Biochemist: The target is the transcriptional regulator ClgR: MVLVRQEIGDVLRDFRLQKGRTLRQVASKASVALGYLSEVERGQKEASSEILASVAEALDTPISVIMHEVGDRIAVLEGLSTPSVPDSLPDDLVAEFDADMMVR

The starting nanobody, numbered sequentially along its chain, is: QVQLVETGGGLVQAGGSLRLSCATSGFIYRSNVMGWYRQAPGKERELVASIISSGYTYYADSVKGRFTISRDNAKNTISLEMNSLKPDDTAVYYCNIRIGGRDESENWGQGTQVTVSS

Folding the sequences together gives this model.
Amino acid sequence: MVLVRQEIGDVLRDFRLQKGRTLRQVASKASVALGYLSEVERGQKEASSEILASVAEALDTPISVIMHEVGDRIAVLEGLSTPSVPDSLPDDLVAEFDADMMVR
Amino acid sequence: QVQLVETGGGLVQAGGSLRLSCATSGFIYRSNVMGWYRQAPGKERELVASIISSGYTYYADSVKGRFTISRDNAKNTISLEMNSLKPDDTAVYYCNIRIGGRDESENWGQGTQVTVSS
Repeated sequence: MVLVRQEIGDVLRDFRLQKGRTLRQVASKASVALGYLSEVERGQKEASSEILASVAEALDTPISVIMHEVGDRIAVLEGLSTPSVPDSLPDDLVAEFDADMMVR
Repeated sequence: QVQLVETGGGLVQAGGSLRLSCATSGFIYRSNVMGWYRQAPGKERELVASIISSGYTYYADSVKGRFTISRDNAKNTISLEMNSLKPDDTAVYYCNIRIGGRDESENWGQGTQVTVSS
């Protein structure tokens, strides 16, 4: 079961919605077609590395933050299907808020 | 269905502070985005601040440096600390949750009035 494309799309959509931005605003700023970004968010197309970087920049979000969130969501899905090694995050939300650091 | 309950609204003088809280019913097991929106009379509802379940925050430019959103996943609550309040902050404040995925689920609270008098 490969859901990576869907999880990437979901994360991009969540960060876009977090910032109160429309598909048109992000697509315009990232210089990508509106329809293409829509398909990426819906998991119907896989964003290239270049497109992913452009969208992350348009979202004012480091790509490392986006990819870490994708990884976390995939890890949860893997734990629901098979046992996984626990990766306990600190309860300190301030440390998680530091965008340049992901505490593992 | 997730229910949202806002508390903490009220009347405050300009320069004052207020803390809003939003509680959810039940356990939310999927990644989600929670946030505060506000709507002043005659204006469209606008995003004020939001936080992803992993802890990443965003603020509208109009409230940066004055408002702080925080989240307690163990209690399924978010809070909005509002400092240096201005009359322009007067609005009904709504708590919102968006549970991610292609079958997006979106829920709103009933809103709480914040009035900032000069």

Structural biologist: All structures here are predicted, and the outcomes are computed from their interfaces rather than measured.

Biochemist: What happens with Y29S, Y56F and R98K?

Structural biologist: The calculation favors them, and all carry forward. In CDR2, Phe56 keeps tyrosine's packing against target Phe15 and Val65 and its backbone hydrogen bond to Gln18, so the hydroxyl seems dispensable. Lys98 in CDR3 meets target Leu17 as arginine did, while CDR1 position 29 has no steady contact either way. The pose shifts, but the contacts don't explain the gain.

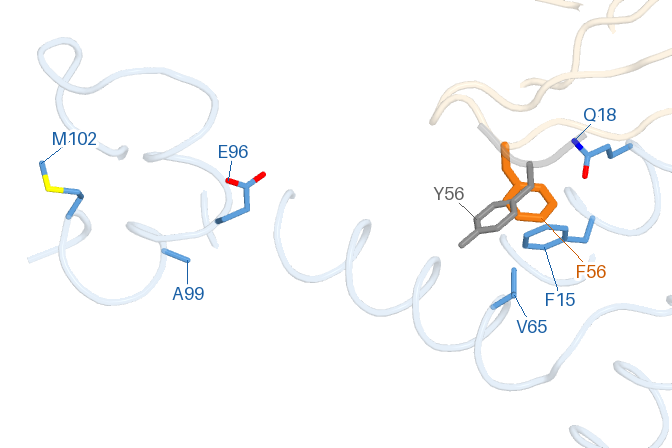
Y56F near target Phe15, Gln18 and Val65, with the old side chain gray, the new one orange and target residues blue. Only one of the repeated predictions is pictured each time, with dashes for its possible hydrogen bonds; the text counts only contacts that most of the models share.

Biochemist: And S54R with F56L, both in CDR2?

Structural biologist: They are strongly disfavored, with no reliable pose. They remove the serine that hydrogen-bonds to target Glu69 and the ring covering Phe15 and Val65; either loss could matter.

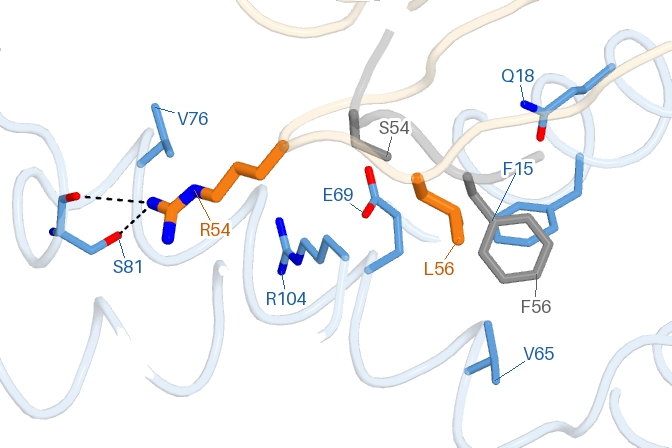
F56L and S54R with target Phe15, Gln18, Val65 and Glu69.

Biochemist: How about S31A and Y58D?

Structural biologist: This variant is disfavored, and its placement is uncertain. Alanine cannot keep Ser31's hydrogen bond from CDR1 to target Asp14, and aspartate puts a charge where CDR2's Tyr58 lay against Gln18 and Lys19.

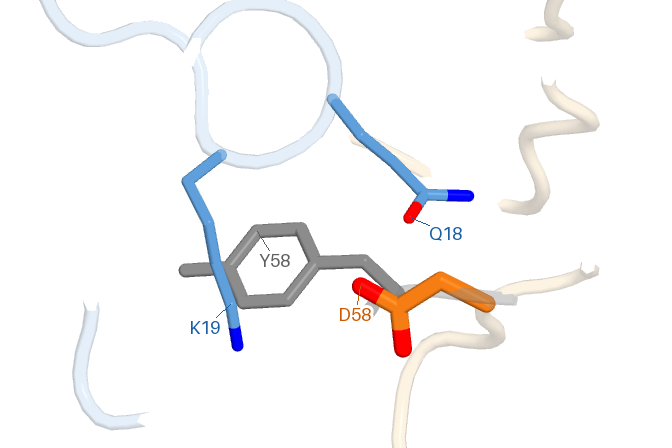
Y58D beside target Gln18 and Lys19.

Biochemist: What about Y58N with R102P?

Structural biologist: Favored by the calculation, this becomes the best design so far. Asn58 keeps target Gln18 but releases Lys19, and CDR3 position 102 has no steady contact before or after. In the shifted pose, binder Ser50 hydrogen-bonds to Gln18's side chain instead of its backbone, and binder Glu104 gains a salt bridge to Arg16, though close to the like-charged Glu41. That rearrangement may account for the gain.

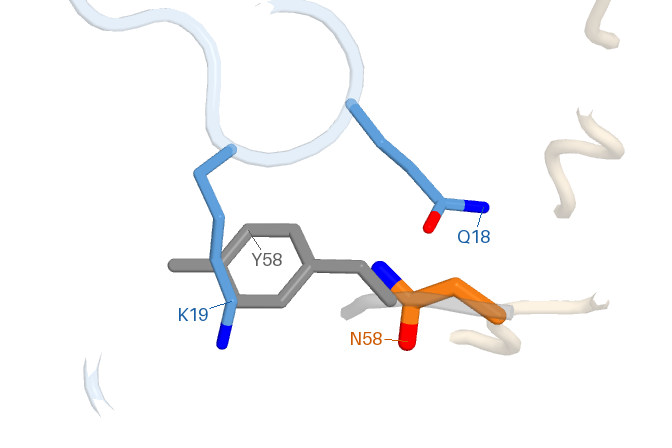
Y58N beside target Gln18 and Lys19.

Biochemist: Where do R30Y, K98W and I99L lead?

Structural biologist: To a heavily disfavored variant without a dependable pose. Tyrosine cannot replace the salt bridge from CDR1's Arg30 to target Asp10. Binder Lys98 and Ile99 only grazed Leu17, though tryptophan might crowd that spot.

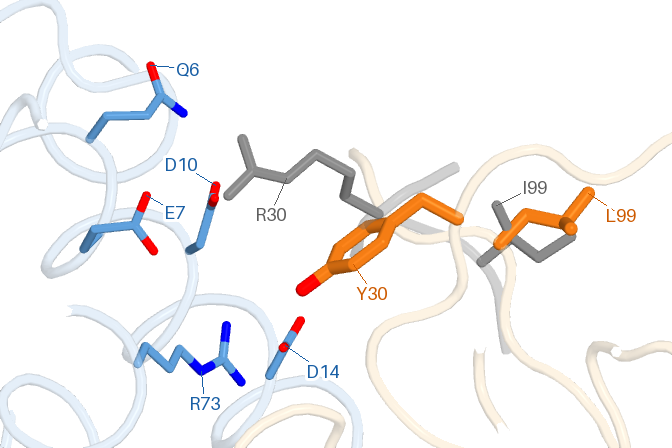
R30Y and I99L laid onto the earlier pose, near target Asp10 and Asp14.

Biochemist: Suppose V33I accompanies S54R?

Structural biologist: The calculation strongly disfavors that and settles on no pose. Val33 in CDR1 fits against target Leu17 and Gln18, perhaps with little spare room. Arginine could in principle pair with Glu69, but may be too long to replace Ser54, with target Arg73 nearby.

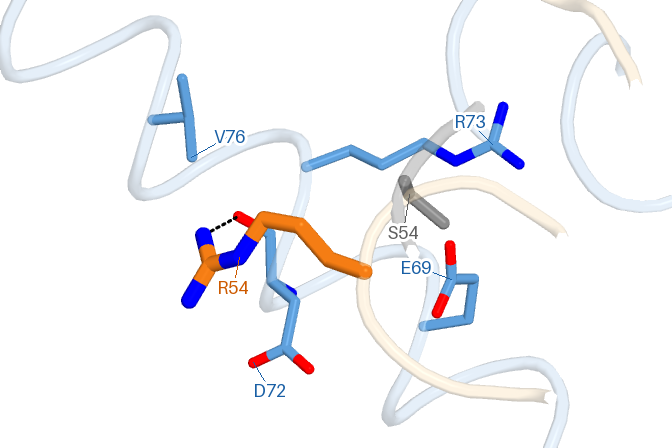
S54R near target Glu69 and Arg73.

Biochemist: What of S54D, T57P and S105A?

Structural biologist: They are disfavored. Asp54 loses the hydrogen bond to target Glu69, plausibly through charge repulsion, and binder Ser53 picks it up as the pose shifts. Pro57 brushes Gln18 as threonine did, and CDR3 position 105 still makes no lasting contact.

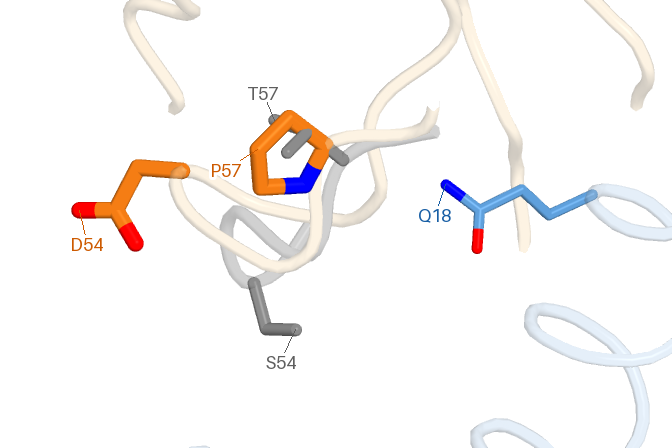
S54D and T57P near target Gln18, with the old binder laid onto the new pose.

Biochemist: And N58E, G100V and E104I?

Structural biologist: These are disfavored by a wide margin, leaving the pose unresolved. Isoleucine cannot form Glu104's salt bridge to target Arg16. Valine adds bulk where CDR3's Gly100 skimmed Arg13 and Leu17, and Glu58 adds charge where asparagine met Gln18.

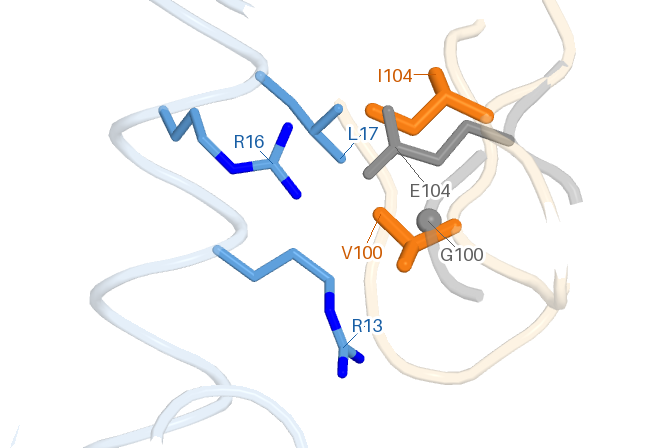
E104I and G100V laid onto the earlier pose, by target Arg13, Arg16 and Leu17.

Biochemist: How do V33K, S54Y and G100Q fare?

Structural biologist: The calculation strongly disfavors them, giving no trustworthy pose. Lysine brings charge to Val33's contact with target Leu17, tyrosine is far bulkier than the serine bonded to Glu69, and glutamine replaces a flexible glycine. Any could be responsible.

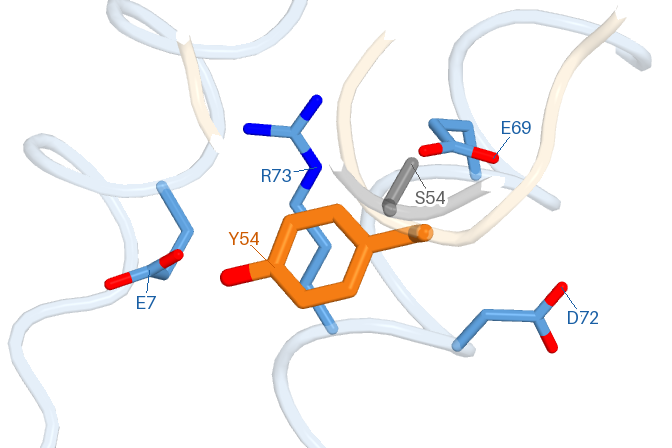
S54Y laid onto the earlier pose, near target Glu69 and Arg73.

Biochemist: What comes of S31Y and S50Q?

Structural biologist: A sharply disfavored variant, with no convincing placement. These serines hydrogen-bonded to target Asp14 and Gln18, respectively. Both replacements can form hydrogen bonds too, but probably reach too far.

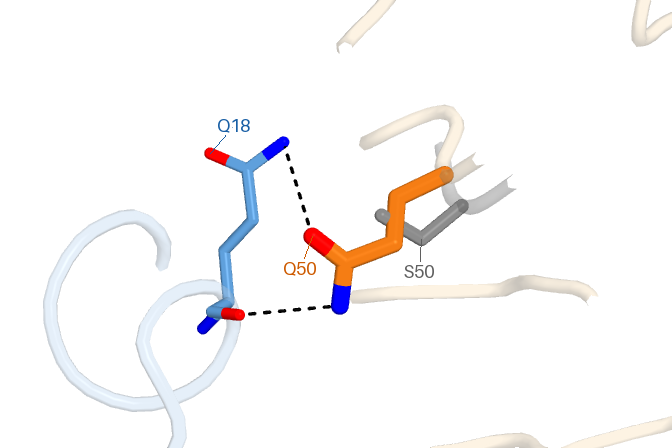
S50Q beside target Gln18.

Biochemist: And I52Y with S53D, in CDR2?

Structural biologist: That pair is strongly disfavored and has no reliable pose. Ile52 nestled against target Asp14, Phe15 and Gln18, where a rigid ring may not fit. Ser53 only brushed Asp14, which aspartate could repel.

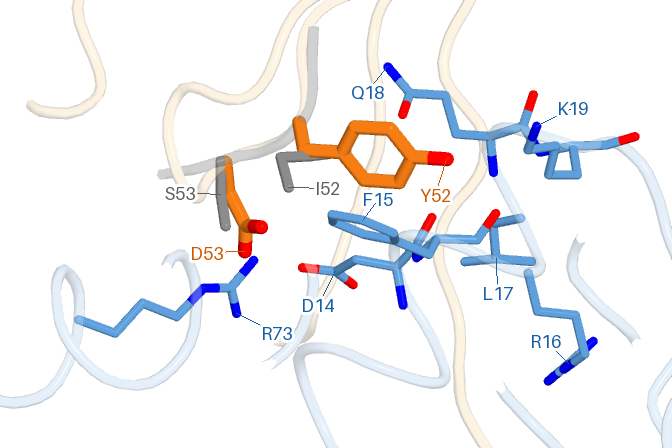
I52Y and S53D laid onto the earlier pose, by target Asp14, Phe15 and Gln18.

Biochemist: What do S50A, S53G and K98N do?

Structural biologist: The calculation disfavors them. The nanobody binds in a different predicted pose, with Ala50 against target Val76 and the light contacts of binder positions 53 and 98 gone. Losing Ser50's hydrogen bond to Gln18 may release the earlier arrangement.

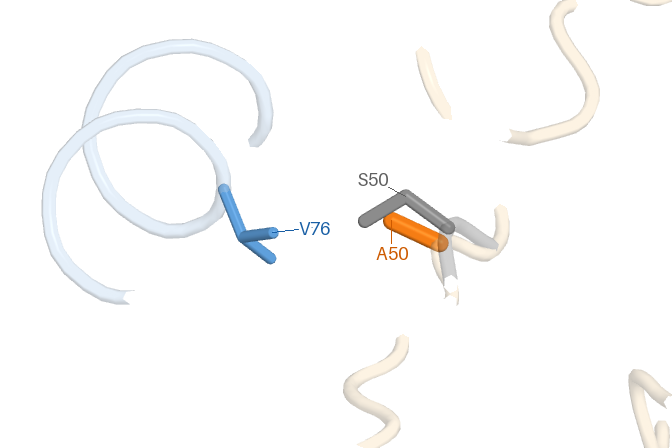
S50A near target Val76, with the old binder laid onto the new pose.

Biochemist: How about F56T and I99V?

Structural biologist: They are heavily disfavored, and no clear pose emerges. Small, polar threonine probably cannot cover target Phe15 and Val65 as Phe56 did. Ile99 had only a glancing contact with Leu17, making it the less likely cause.

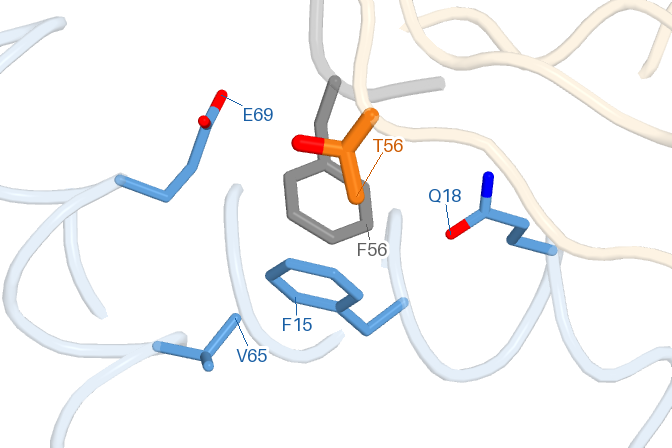
F56T with target Phe15, Gln18, Val65 and Glu69.

Biochemist: What about S53R with K98Y?

Structural biologist: This variant is disfavored. Tyr98 rests more fully on target Leu17, but Arg53 loses serine's faint contact with Asp14. As the pose shifts, binder Ser50 returns from Gln18's side chain to its backbone, which may offset the added packing.

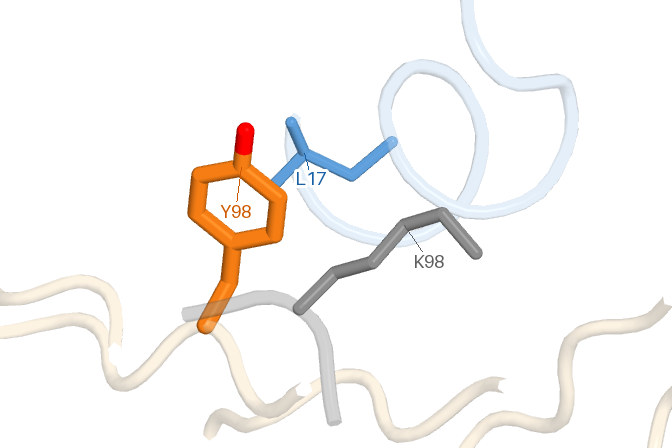
K98Y beside target Leu17.

Biochemist: And I52M with T57K?

Structural biologist: The calculation strongly favors them, making this the best design so far. Met52 meets target Asp14, Phe15 and Gln18 as isoleucine did, and Lys57, like threonine, just skims Gln18. The pose shifts, and binder Phe56 gives up its backbone hydrogen bond but now packs against Gln18 and Glu69 too. Flexible methionine may allow a closer fit, although neither swap is tested alone.

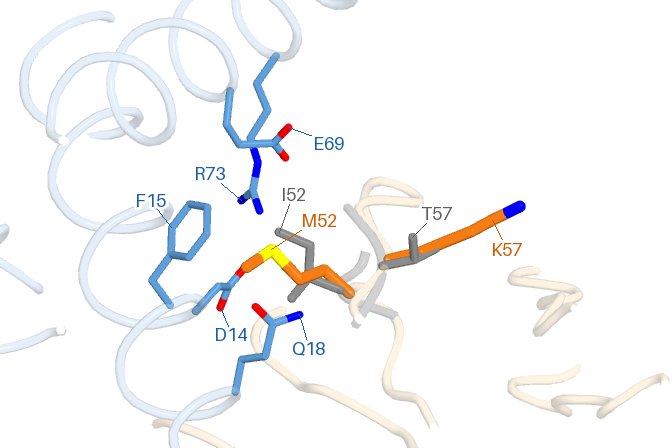
I52M and T57K with target Asp14, Phe15, Gln18 and Glu69.

Biochemist: What happens with F56I and I99V?

Structural biologist: They are disfavored by a large margin. Ile56 keeps target Phe15 and Glu69 and regains the backbone hydrogen bond, but stops packing against Val65 and Gln18. Binder Ser50 loses its bond to Gln18, and Val99 its slight contact with Leu17. Hydrophobicity at 56 seems insufficient without the ring's reach.

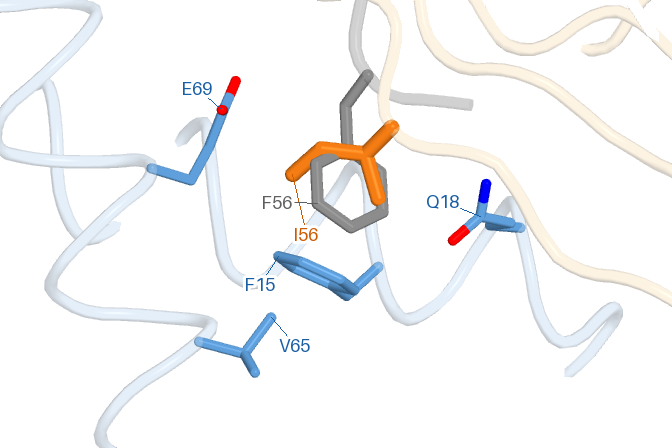
F56I with target Phe15, Gln18, Val65 and Glu69.

Biochemist: How do V33Y and N58W turn out?

Structural biologist: Strongly disfavored, with no dependable pose. Val33 sat against target Asp14, Leu17 and Gln18, and Asn58 against Gln18, so the large rings may crowd that helix.

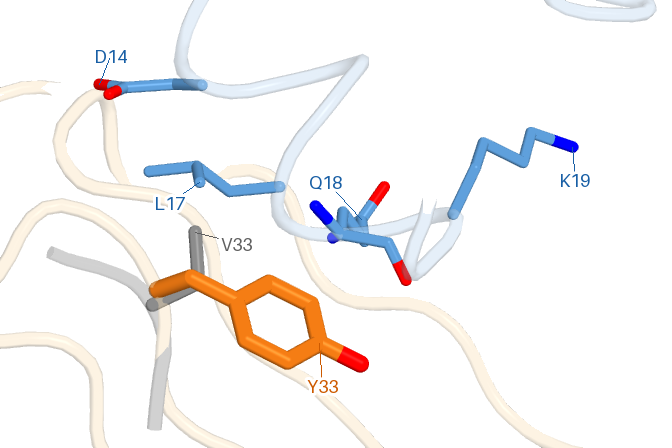
V33Y laid onto the earlier pose, by target Asp14, Leu17 and Gln18.

Biochemist: And I99G with G101E, in CDR3?

Structural biologist: The calculation disfavors them heavily. Before and after, binder position 99 only grazes target Leu17 and position 101 only grazes Arg13, so the contacts don't explain it.

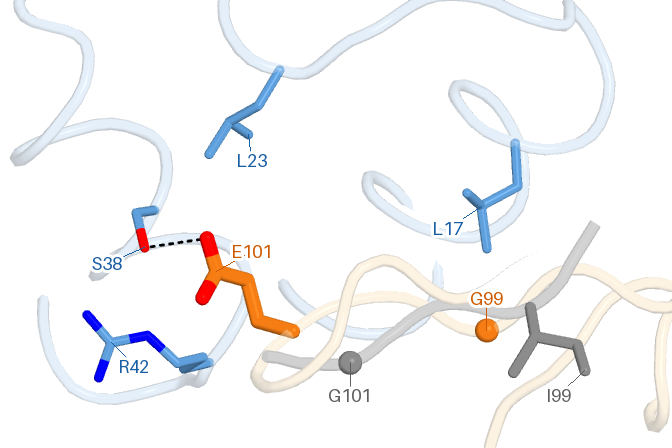
G101E and I99G with target Leu17, Leu23, Ser38 and Arg42.

Biochemist: Which design is best overall?

Structural biologist: The one carrying Y29S, I52M, Y56F, T57K, Y58N, R98K and R102P, strongly favored over the start and with a confidently predicted interface: QVQLVETGGGLVQAGGSLRLSCATSGFISRSNVMGWYRQAPGKERELVASIMSSGFKNYADSVKGRFTISRDNAKNTISLEMNSLKPDDTAVYYCNIKIGGPDESENWGQGTQVTVSS

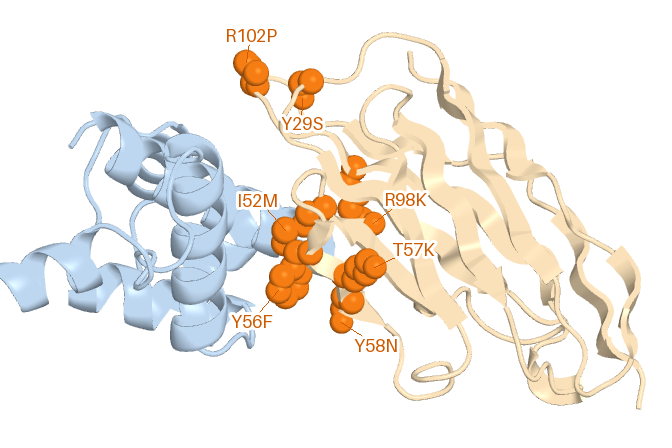
The final complex, target pale blue and binder pale orange, with side chains changed from the start as orange spheres.

Biochemist: What does this target want from a binder?

Structural biologist: The predictions favor a close fit along the target helix from Arg13 to Gln18 and against the one carrying Val65, Glu69 and Arg73. On the binder, that means an aromatic ring at 56 over Phe15 and Val65, flexible methionine at 52, and compact valine at 33 against Leu17. Small hydroxyl side chains supply hydrogen bonds: Ser31 to Arg13 and Asp14, Ser50 to Gln18, and Ser54 to Glu69. At the edges, neutral Asn58 meets Gln18, Lys98 lies against Leu17 and Gly20, and acidic Glu104 pairs with Arg16.

They argue against losing the ring at 56, enlarging 31, 33, 50 or 54, placing acids near target Asp14 or Glu69, and assuming that lightly contacting CDR3 residues are free to change. Because every variant combines swaps, these preferences for individual positions remain inferences.